# Minibinder design against an HI0074 family nucleotidyltransferase subunit

The binder covers a surface of helices and connecting loops, where charged side chains lie among exposed tyrosines and a few hydrophobic residues. This surface belongs to the substrate-binding subunit of an HI0074 family nucleotidyltransferase from Sphaerochaeta, and the sequence used may be one domain of it. All structures and binding effects here are computed, and none is measured.

Target sequence: MSRDIPWVNHLSHYALALSQLADAVVLAKQRSLSALEQQGMIHSFENTHELSWKLLRNYLKDQDIQKLYGPKDAVHAALAVGLIQEGKPWMDMIRDCGLIYDLEFTDEIVTRITGSYIHNFQKLLETFDGFRVK

Starting binder, 89 residues: NLERAFEELASIYRELFQIIAAKLRAASSKDERRHYLDLLNEVEDDFERQVGKLKDEAERNGEDVDEVDDLEDDMMSFFRLMRSELFRQ

Folding the sequences together gives this model.
Amino acid sequence: MSRDIPWVNHLSHYALALSQLADAVVLAKQRSLSALEQQGMIHSFENTHELSWKLLRNYLKDQDIQKLYGPKDAVHAALAVGLIQEGKPWMDMIRDCGLIYDLEFTDEIVTRITGSYIHNFQKLLETFDGFRVK
Amino acid sequence: NLERAFEELASIYRELFQIIAAKLRAASSKDERRHYLDLLNEVEDDFERQVGKLKDEAERNGEDVDEVDDLEDDMMSFFRLMRSELFRQ
């Protein structure tokens, strides 16, 4: 069995984290979230984002792309190779991860997660699932 | 040595973070807090970049960077803890 591909374990962890975030997003589309549920979603978002950038870094390093020091570098490289098509949502995610501890930003972060970021994460999963099948 | 170079770098960025965190504590509006939170993001990004350059040089010299990777993770956890403490009241 092919267990040699270095980013496949990262993909598995990412997929699990994304499924947990997606469950929170489904709930948010059915009803208003409590403050505790919003914090749970934001925690799941932060975890999913961290795993997405580690997945990107690991994949890009396997493609001999260097100098991937942080999430911004991974976004730029992913754009350059066509792994993602728009950088702005991914840059906004990086900024939002720095804002999560100030509760005055909670509502707008939740809105961006449910209205935008969930789709970016799902598209990234589809892309990497396509690589694994091939 | 590599760990000593890392510790000197970490000391500088911890101090810079704390200076900006003090300004954030004194901020009275959402827009001011956003501004200083953005500056904290820049401090952390610059730290990661400087550590990355340090590790690249060490790897070119054949040095093992595993302990610095662990120390960097600890420092990033420190930044997250400090952000959390800023808003706990």

The binder has three helices. Helix 2 runs from the target's Glu104, Phe105 and Glu108, past Arg95 and Leu99, to Tyr69, while helix 3 rests on the target's Tyr101. Each round makes mutations in the template, meaning the best design so far, and compares the variant with it.

Round 1. With D45E/R49F/D56P, predicted binding comes out about equal to the template's. On helix 2, the longer Glu45 forms a salt bridge with the target's Lys72, which Asp45 only grazes, while binder Glu42 loses its own bridge to that lysine. Phe49 trades a salt bridge to the target's Asp73 for packing on Tyr69, and Pro56 gives up the hydrogen bond and packing that Asp56 has with that tyrosine. Gains and losses may cancel, and the template stays.

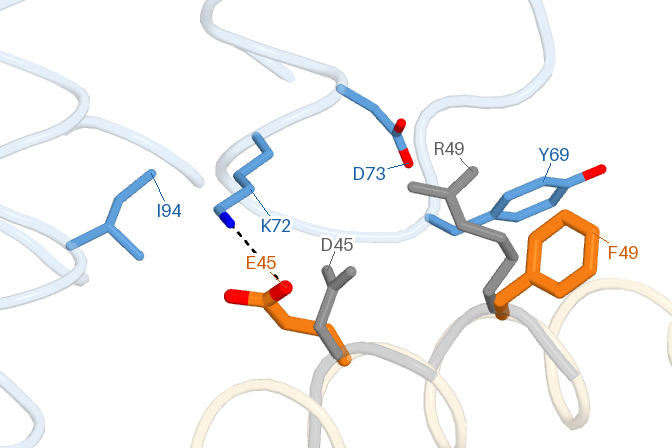
D45E and R49F near the target's Tyr69, Lys72, Asp73 and Ile94, with old side chains gray, new ones orange and target residues blue. Throughout, dashed lines are the polar contacts of just the one model drawn; the text follows the consensus of the predictions, so the two can differ.

Round 2. K30Y/R34L/G52M versus the template gives the template a large predicted advantage, and the variant has no reliable binding pose. In the template's helix 2, Lys30 and Arg34 both pair with the target's Glu108 and lean on Phe105, and Lys30 also hydrogen-bonds to the Glu104 backbone. Losing both positive charges is a plausible cause, although Met52 also adds bulk where glycine just touches the target's Tyr69.

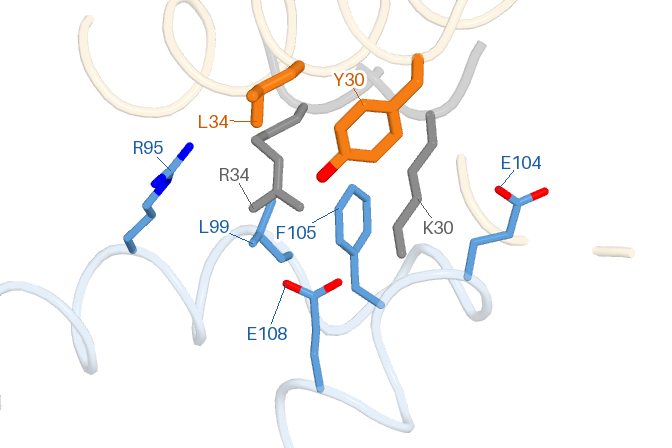
K30Y and R34L laid onto the template's pose, by the target's Arg95, Glu104, Phe105 and Glu108.

Round 3. Variant E48Q behaves in the model as an improved binder and becomes the template. Glu48, on helix 2, brushes the target's Tyr69 and Pro71; Gln48 brushes these along with Trp53 and Gly70. A neutral amide may suit this uncharged patch better than a carboxylate, which is costly to strip of water. No firm contact is gained, and binder Glu42 loses its bridge to the target's Lys72, so this explanation is tentative.

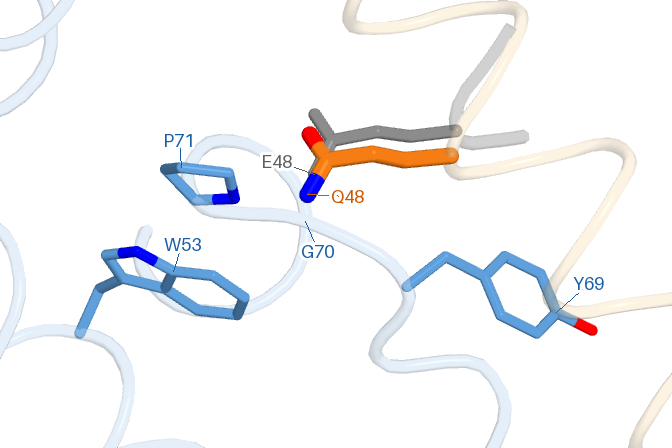
E48Q beside the target's Trp53, Tyr69, Gly70 and Pro71.

Round 4. For the binder carrying R33K/N41L/F79W, predicted association is strongly disfavored relative to the template. Arg33, on helix 2, bridges the target's Asp102 and Glu104, whereas Lys33 holds no steady contact, perhaps because it lacks arginine's reach and broad guanidinium group. Leu41 packs on the target's Gly98 and Leu99, and position 79 stays clear of the target. The pose shifts, pulling binder Lys30 off Phe105 and Glu108 and binder Arg34 out of its packing on Arg95.

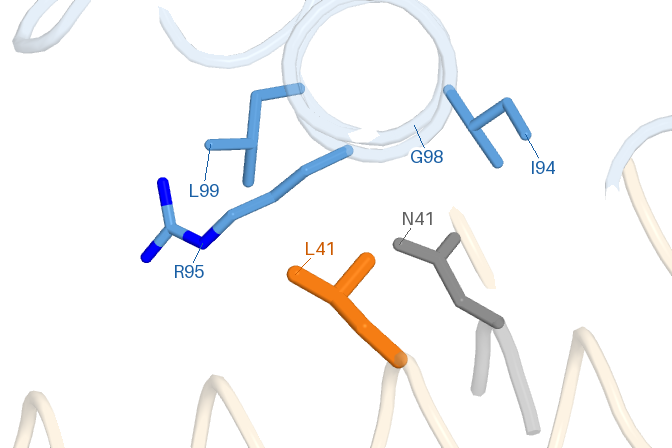
N41L beside the target's Ile94, Arg95, Gly98 and Leu99.

Round 5. With R49I/R80M/S84F, predicted binding is weaker than for the template. Ile49 keeps the packing on the target's Tyr69 but cannot form arginine's salt bridge to Asp73. On helix 3, Met80 only skims the target's Tyr101, and Phe84 engages that ring less than the small Ser84 does. The added hydrophobic surface finds no new partner. The lost bridge may contribute, though round 1 gives it up with no net cost.

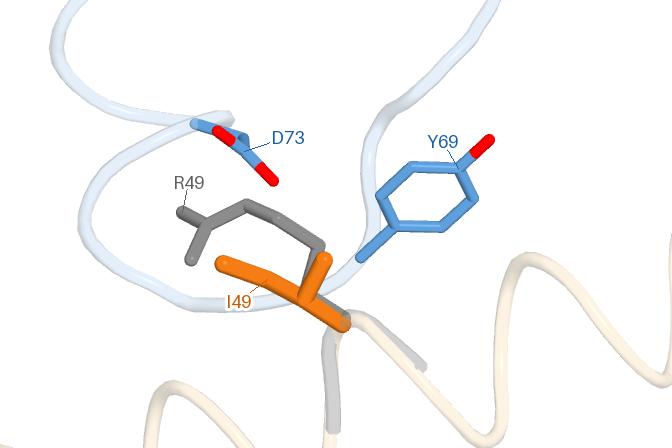
R49I beside the target's Tyr69 and Asp73.

Round 6. K55Q versus the template is a predicted tie, so the template stays. Neither lysine nor glutamine at this helix 2 position makes a lasting contact with the target, which fits the charge being dispensable here.

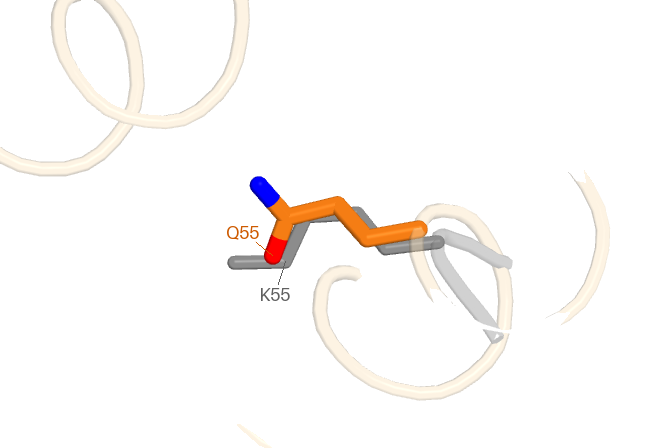
K55Q, with no target residue close enough to draw.

Round 7. Variant R33K/K53Q/R83I is predicted to be a badly compromised binder, and no dependable pose emerges. In the template, Arg33 bridges the target's Asp102 and Glu104, Lys53 lies against Tyr69, and Arg83 on helix 3 packs on Tyr101 while hydrogen-bonding to the Gly98 backbone. R33K is shared with round 4, which makes it a suspect, but neither round tests it alone.

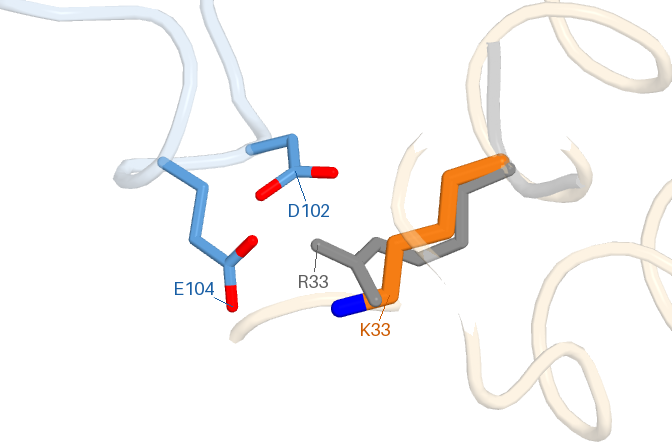
R33K laid onto the template's pose, near the target's Asp102 and Glu104.

Round 8. For the binder carrying N41L/D69E/F87A, modelled association is less favorable than for the template. Phe87, on helix 3, covers the target's Tyr101 and Asp102, while the small Ala87 reaches only Tyr101. Leu41 now packs on the target's Ile94, and binder position 69 makes no steady contact. Binder Arg83 also loses its hydrogen bond to Gly98, and Arg49 its packing on Tyr69. Thinner packing around the target's Tyr101 loop could account for the decline.

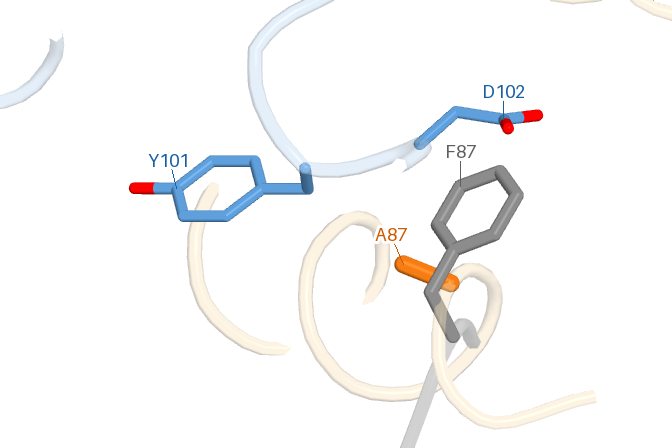
F87A beside the target's Tyr101 and Asp102.

Round 9. With S77A/R80K/S84R, predicted binding comes out stronger, and this variant becomes the template. All three mutations lie on helix 3. Lys80 forms salt bridges with the target's Glu46 and Glu50, where Arg80 only grazes Glu46 and Tyr101. Arg84 keeps serine's packing on Tyr101 and adds a hydrogen bond, while Ala77, a good helix former, stays off the target. The new polar contacts are the likely source of the gain, but their shares cannot be separated.

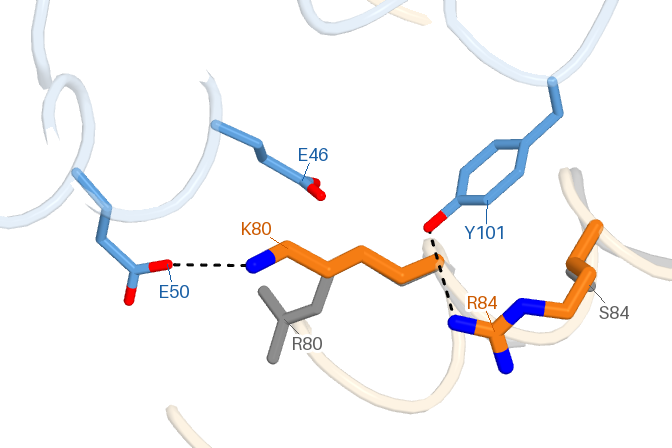
R80K and S84R with the target's Glu46, Glu50 and Tyr101.

Round 10. M76R versus the template gives a large predicted advantage to the template. Neither side chain at this helix 3 position holds a steady target contact. Binder Lys80 loses its bridge to the target's Glu46, while binder Arg33 gains packing on Glu104 and Glu42 regains its bridge to Lys72. These changes hardly explain so large a drop. Arginine may disturb the binder's own packing or repel the nearby Lys80.

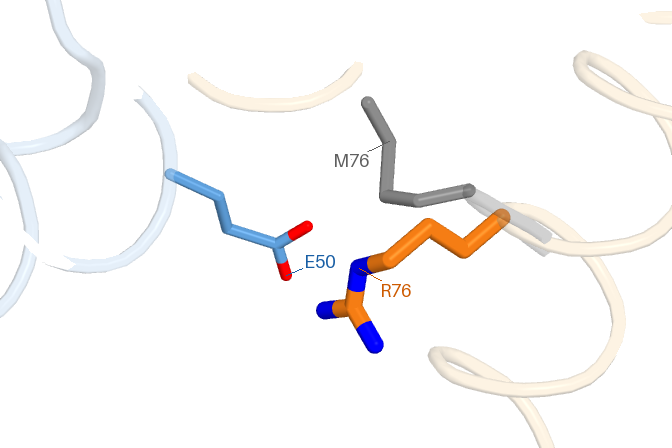
M76R near the target's Glu50.

Round 11. Variant D38H/R83I/E85S behaves as a weaker binder in the prediction. His38 loses the light touch that Asp38 has on the target's Arg95, along with the complementary charge. Ile83 keeps the packing on Tyr101 but drops arginine's contacts with Gly98, which binder Asn41 now hydrogen-bonds to; position 85 is off the interface. Binder Lys30 gains a salt bridge to Glu104 but loses that residue's backbone, Phe105 and Glu108. This loosening at the end of helix 2 may be what matters.

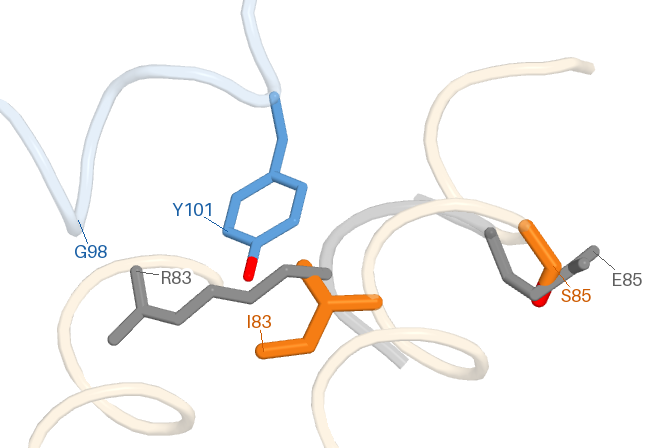
R83I and E85S near the target's Gly98 and Tyr101.

Round 12. For the binder carrying K80V/R84Y/F87K, predicted association is heavily disfavored, and the model cannot place it with confidence. Valine cannot replace the bridges from Lys80 to the target's Glu46 and Glu50. The other two mutations replace Arg84, which hydrogen-bonds to the target's Tyr101, and Phe87, which packs on it. Altering so much of helix 3's contact face at once probably removes its hold.

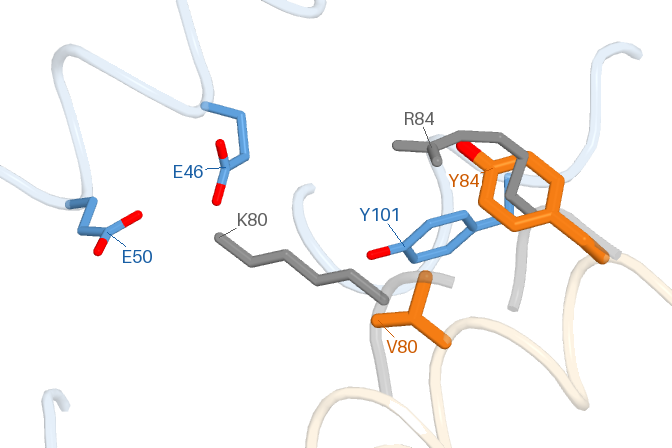
K80V and R84Y laid onto the template's pose, by the target's Glu46, Glu50 and Tyr101.

Round 13. With D56S/D73E/K80R, predicted binding is much weaker than for the template. Ser56 barely reaches the target's Tyr69, losing aspartate's hydrogen bond and packing. Binder Glu73 gains a bridge to the target's Lys54 but sits close to the like-charged Glu50. Arg80 keeps lysine's charge yet forms neither bridge to Glu46 and Glu50. Since round 1 loses the Asp56 contacts without a net penalty, the changes at this acidic patch seem the likelier cause.

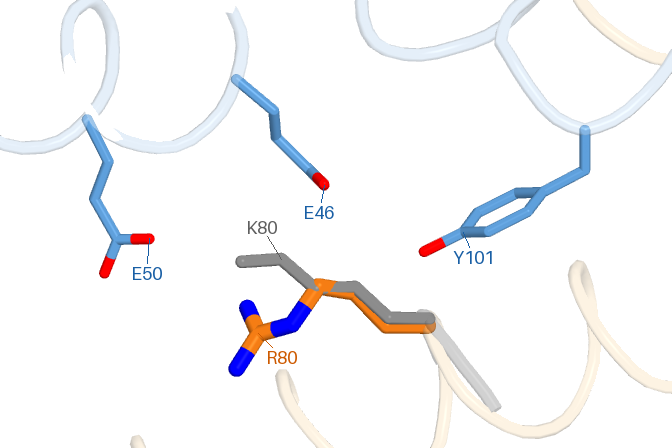
K80R with the target's Glu46, Glu50 and Tyr101.

Round 14. R33I/L37I/R83E versus the template goes to the template by a wide predicted margin, with no trustworthy pose for the variant. Ile33 cannot pair with the target's Asp102 and Glu104, and the β-branched Ile37 changes the shape that Leu37 presents to Leu99. Glu83 reverses a charge near the target's Gly98 and Tyr101, and cannot donate arginine's hydrogen bond. The variant may simply be too negative for this acidic neighborhood.

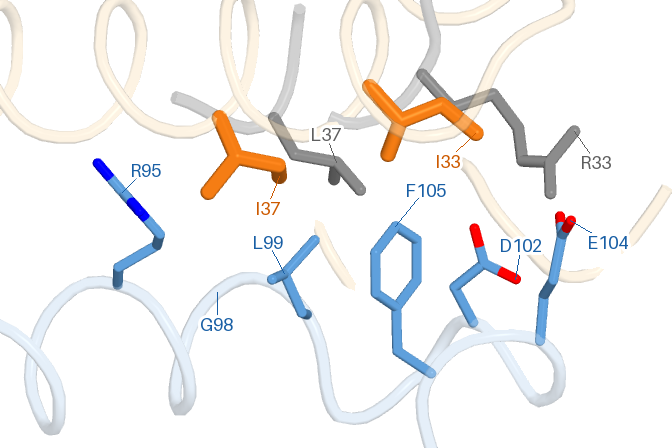
R33I and L37I laid onto the template's pose, near the target's Leu99, Asp102, Glu104 and Phe105.

Round 15. Variant K30R/D45K/R84M is modelled as a severely compromised binder, and its placement is uncertain. Arg30 keeps the charge but may not fit where lysine meets the target's Glu104, Phe105 and Glu108. Lys45 puts a positive charge where Asp45 grazes the target's Lys72, and Met84 lacks the polar tip that hydrogen-bonds to Tyr101. Any of the three could contribute.

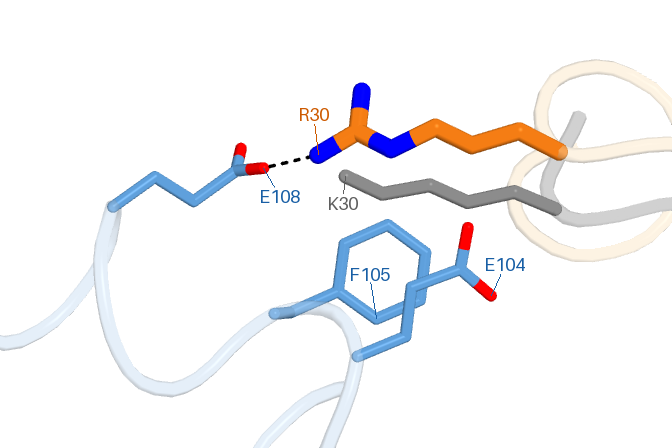
K30R laid onto the template's pose, by the target's Glu104, Phe105 and Glu108.

Round 16. For the binder carrying A5Q/F79W/R83I, predicted association is favored, and it becomes the template. Gln5 on helix 1 and Trp79 on helix 3 make no steady target contact. Ile83 keeps the packing on the target's Tyr101 and lets go of Gly98. Binder Asp38 now packs on Arg95 and Asn41 hydrogen-bonds to the Ile94 backbone, while Lys80 loses its bridge to Glu50. Helix 2 may be seating more closely. F79W and R83I also appear in poorer variants, so their effects may depend on the accompanying mutations.

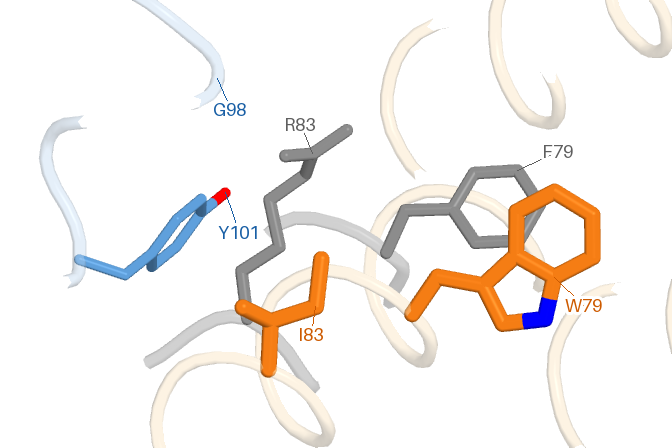
R83I and F79W near the target's Gly98 and Tyr101.

Round 17. With N1G/K55Q/R60A, predicted binding is about level with the template, which stays. Position 1 is at the binder's N terminus and positions 55 and 60 are on helix 2. None holds a target contact before or after, consistent with the tie.

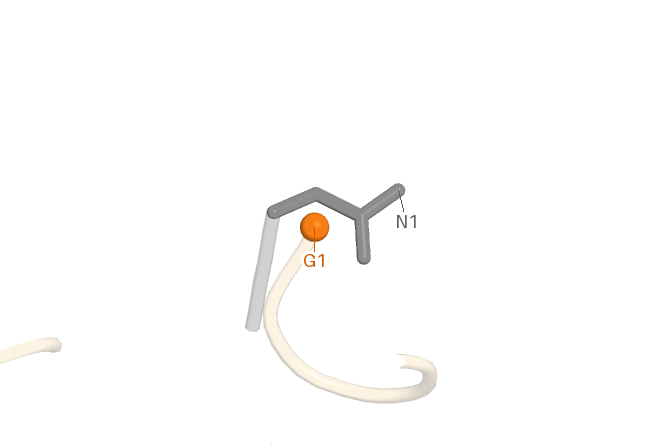
N1G, with no target residue near enough to show.

The best design is the round 16 variant, carrying A5Q/E48Q/S77A/F79W/R80K/R83I/S84R. Its predicted binding is far better than the starting binder's, and its interface is modelled with confidence.

Final binder: NLERQFEELASIYRELFQIIAAKLRAASSKDERRHYLDLLNEVEDDFQRQVGKLKDEAERNGEDVDEVDDLEDDMMAFWKLMIRELFRQ

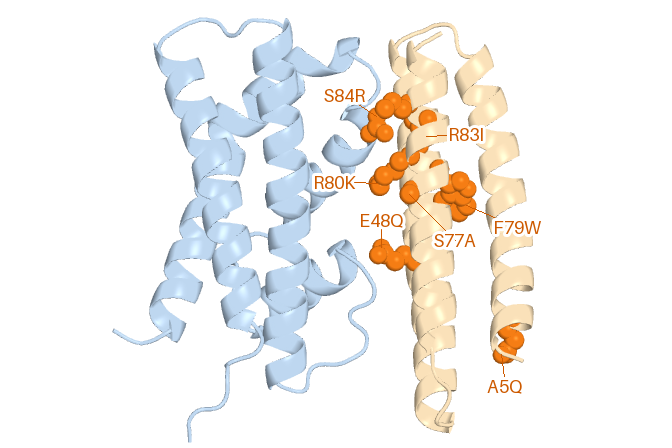
The final complex, with the target pale blue, the binder pale orange and side chains that differ from the start as orange spheres.

The predictions favor a binder whose helix 2 offers positive side chains to the target's Asp102, Glu104 and Glu108. Lys30, Arg33 and Arg34 fill this role, and every variant altering one of them fares far worse, even with a lysine–arginine swap, though always alongside other mutations. Further along, the favored design has hydrophobic Leu37 on the target's Leu99, acidic Asp38 against Arg95, and polar Asn41 bonded to the Ile94 backbone. Neutral Gln48 is preferred to glutamate, the only gain traced to a single mutation. Binder Arg49, Lys53 and Asp56 cover the target's Asp73 and Tyr69, where some exchange appears tolerated.

On helix 3, the predictions favor surrounding the target's Tyr101 with hydrophobic Ile83, long-chained Arg84 and aromatic Phe87. Lysine appears best among the residues tried at binder position 80, near the target's Glu46 and Glu50, although its bridges are not among the final design's main contacts. They argue against arginine at binder position 76, and more tentatively against shrinking Phe87, adding negative charge beside the acidic patches or replacing polar contacts with hydrophobic ones. Binder positions 1, 55 and 60 appear free to vary.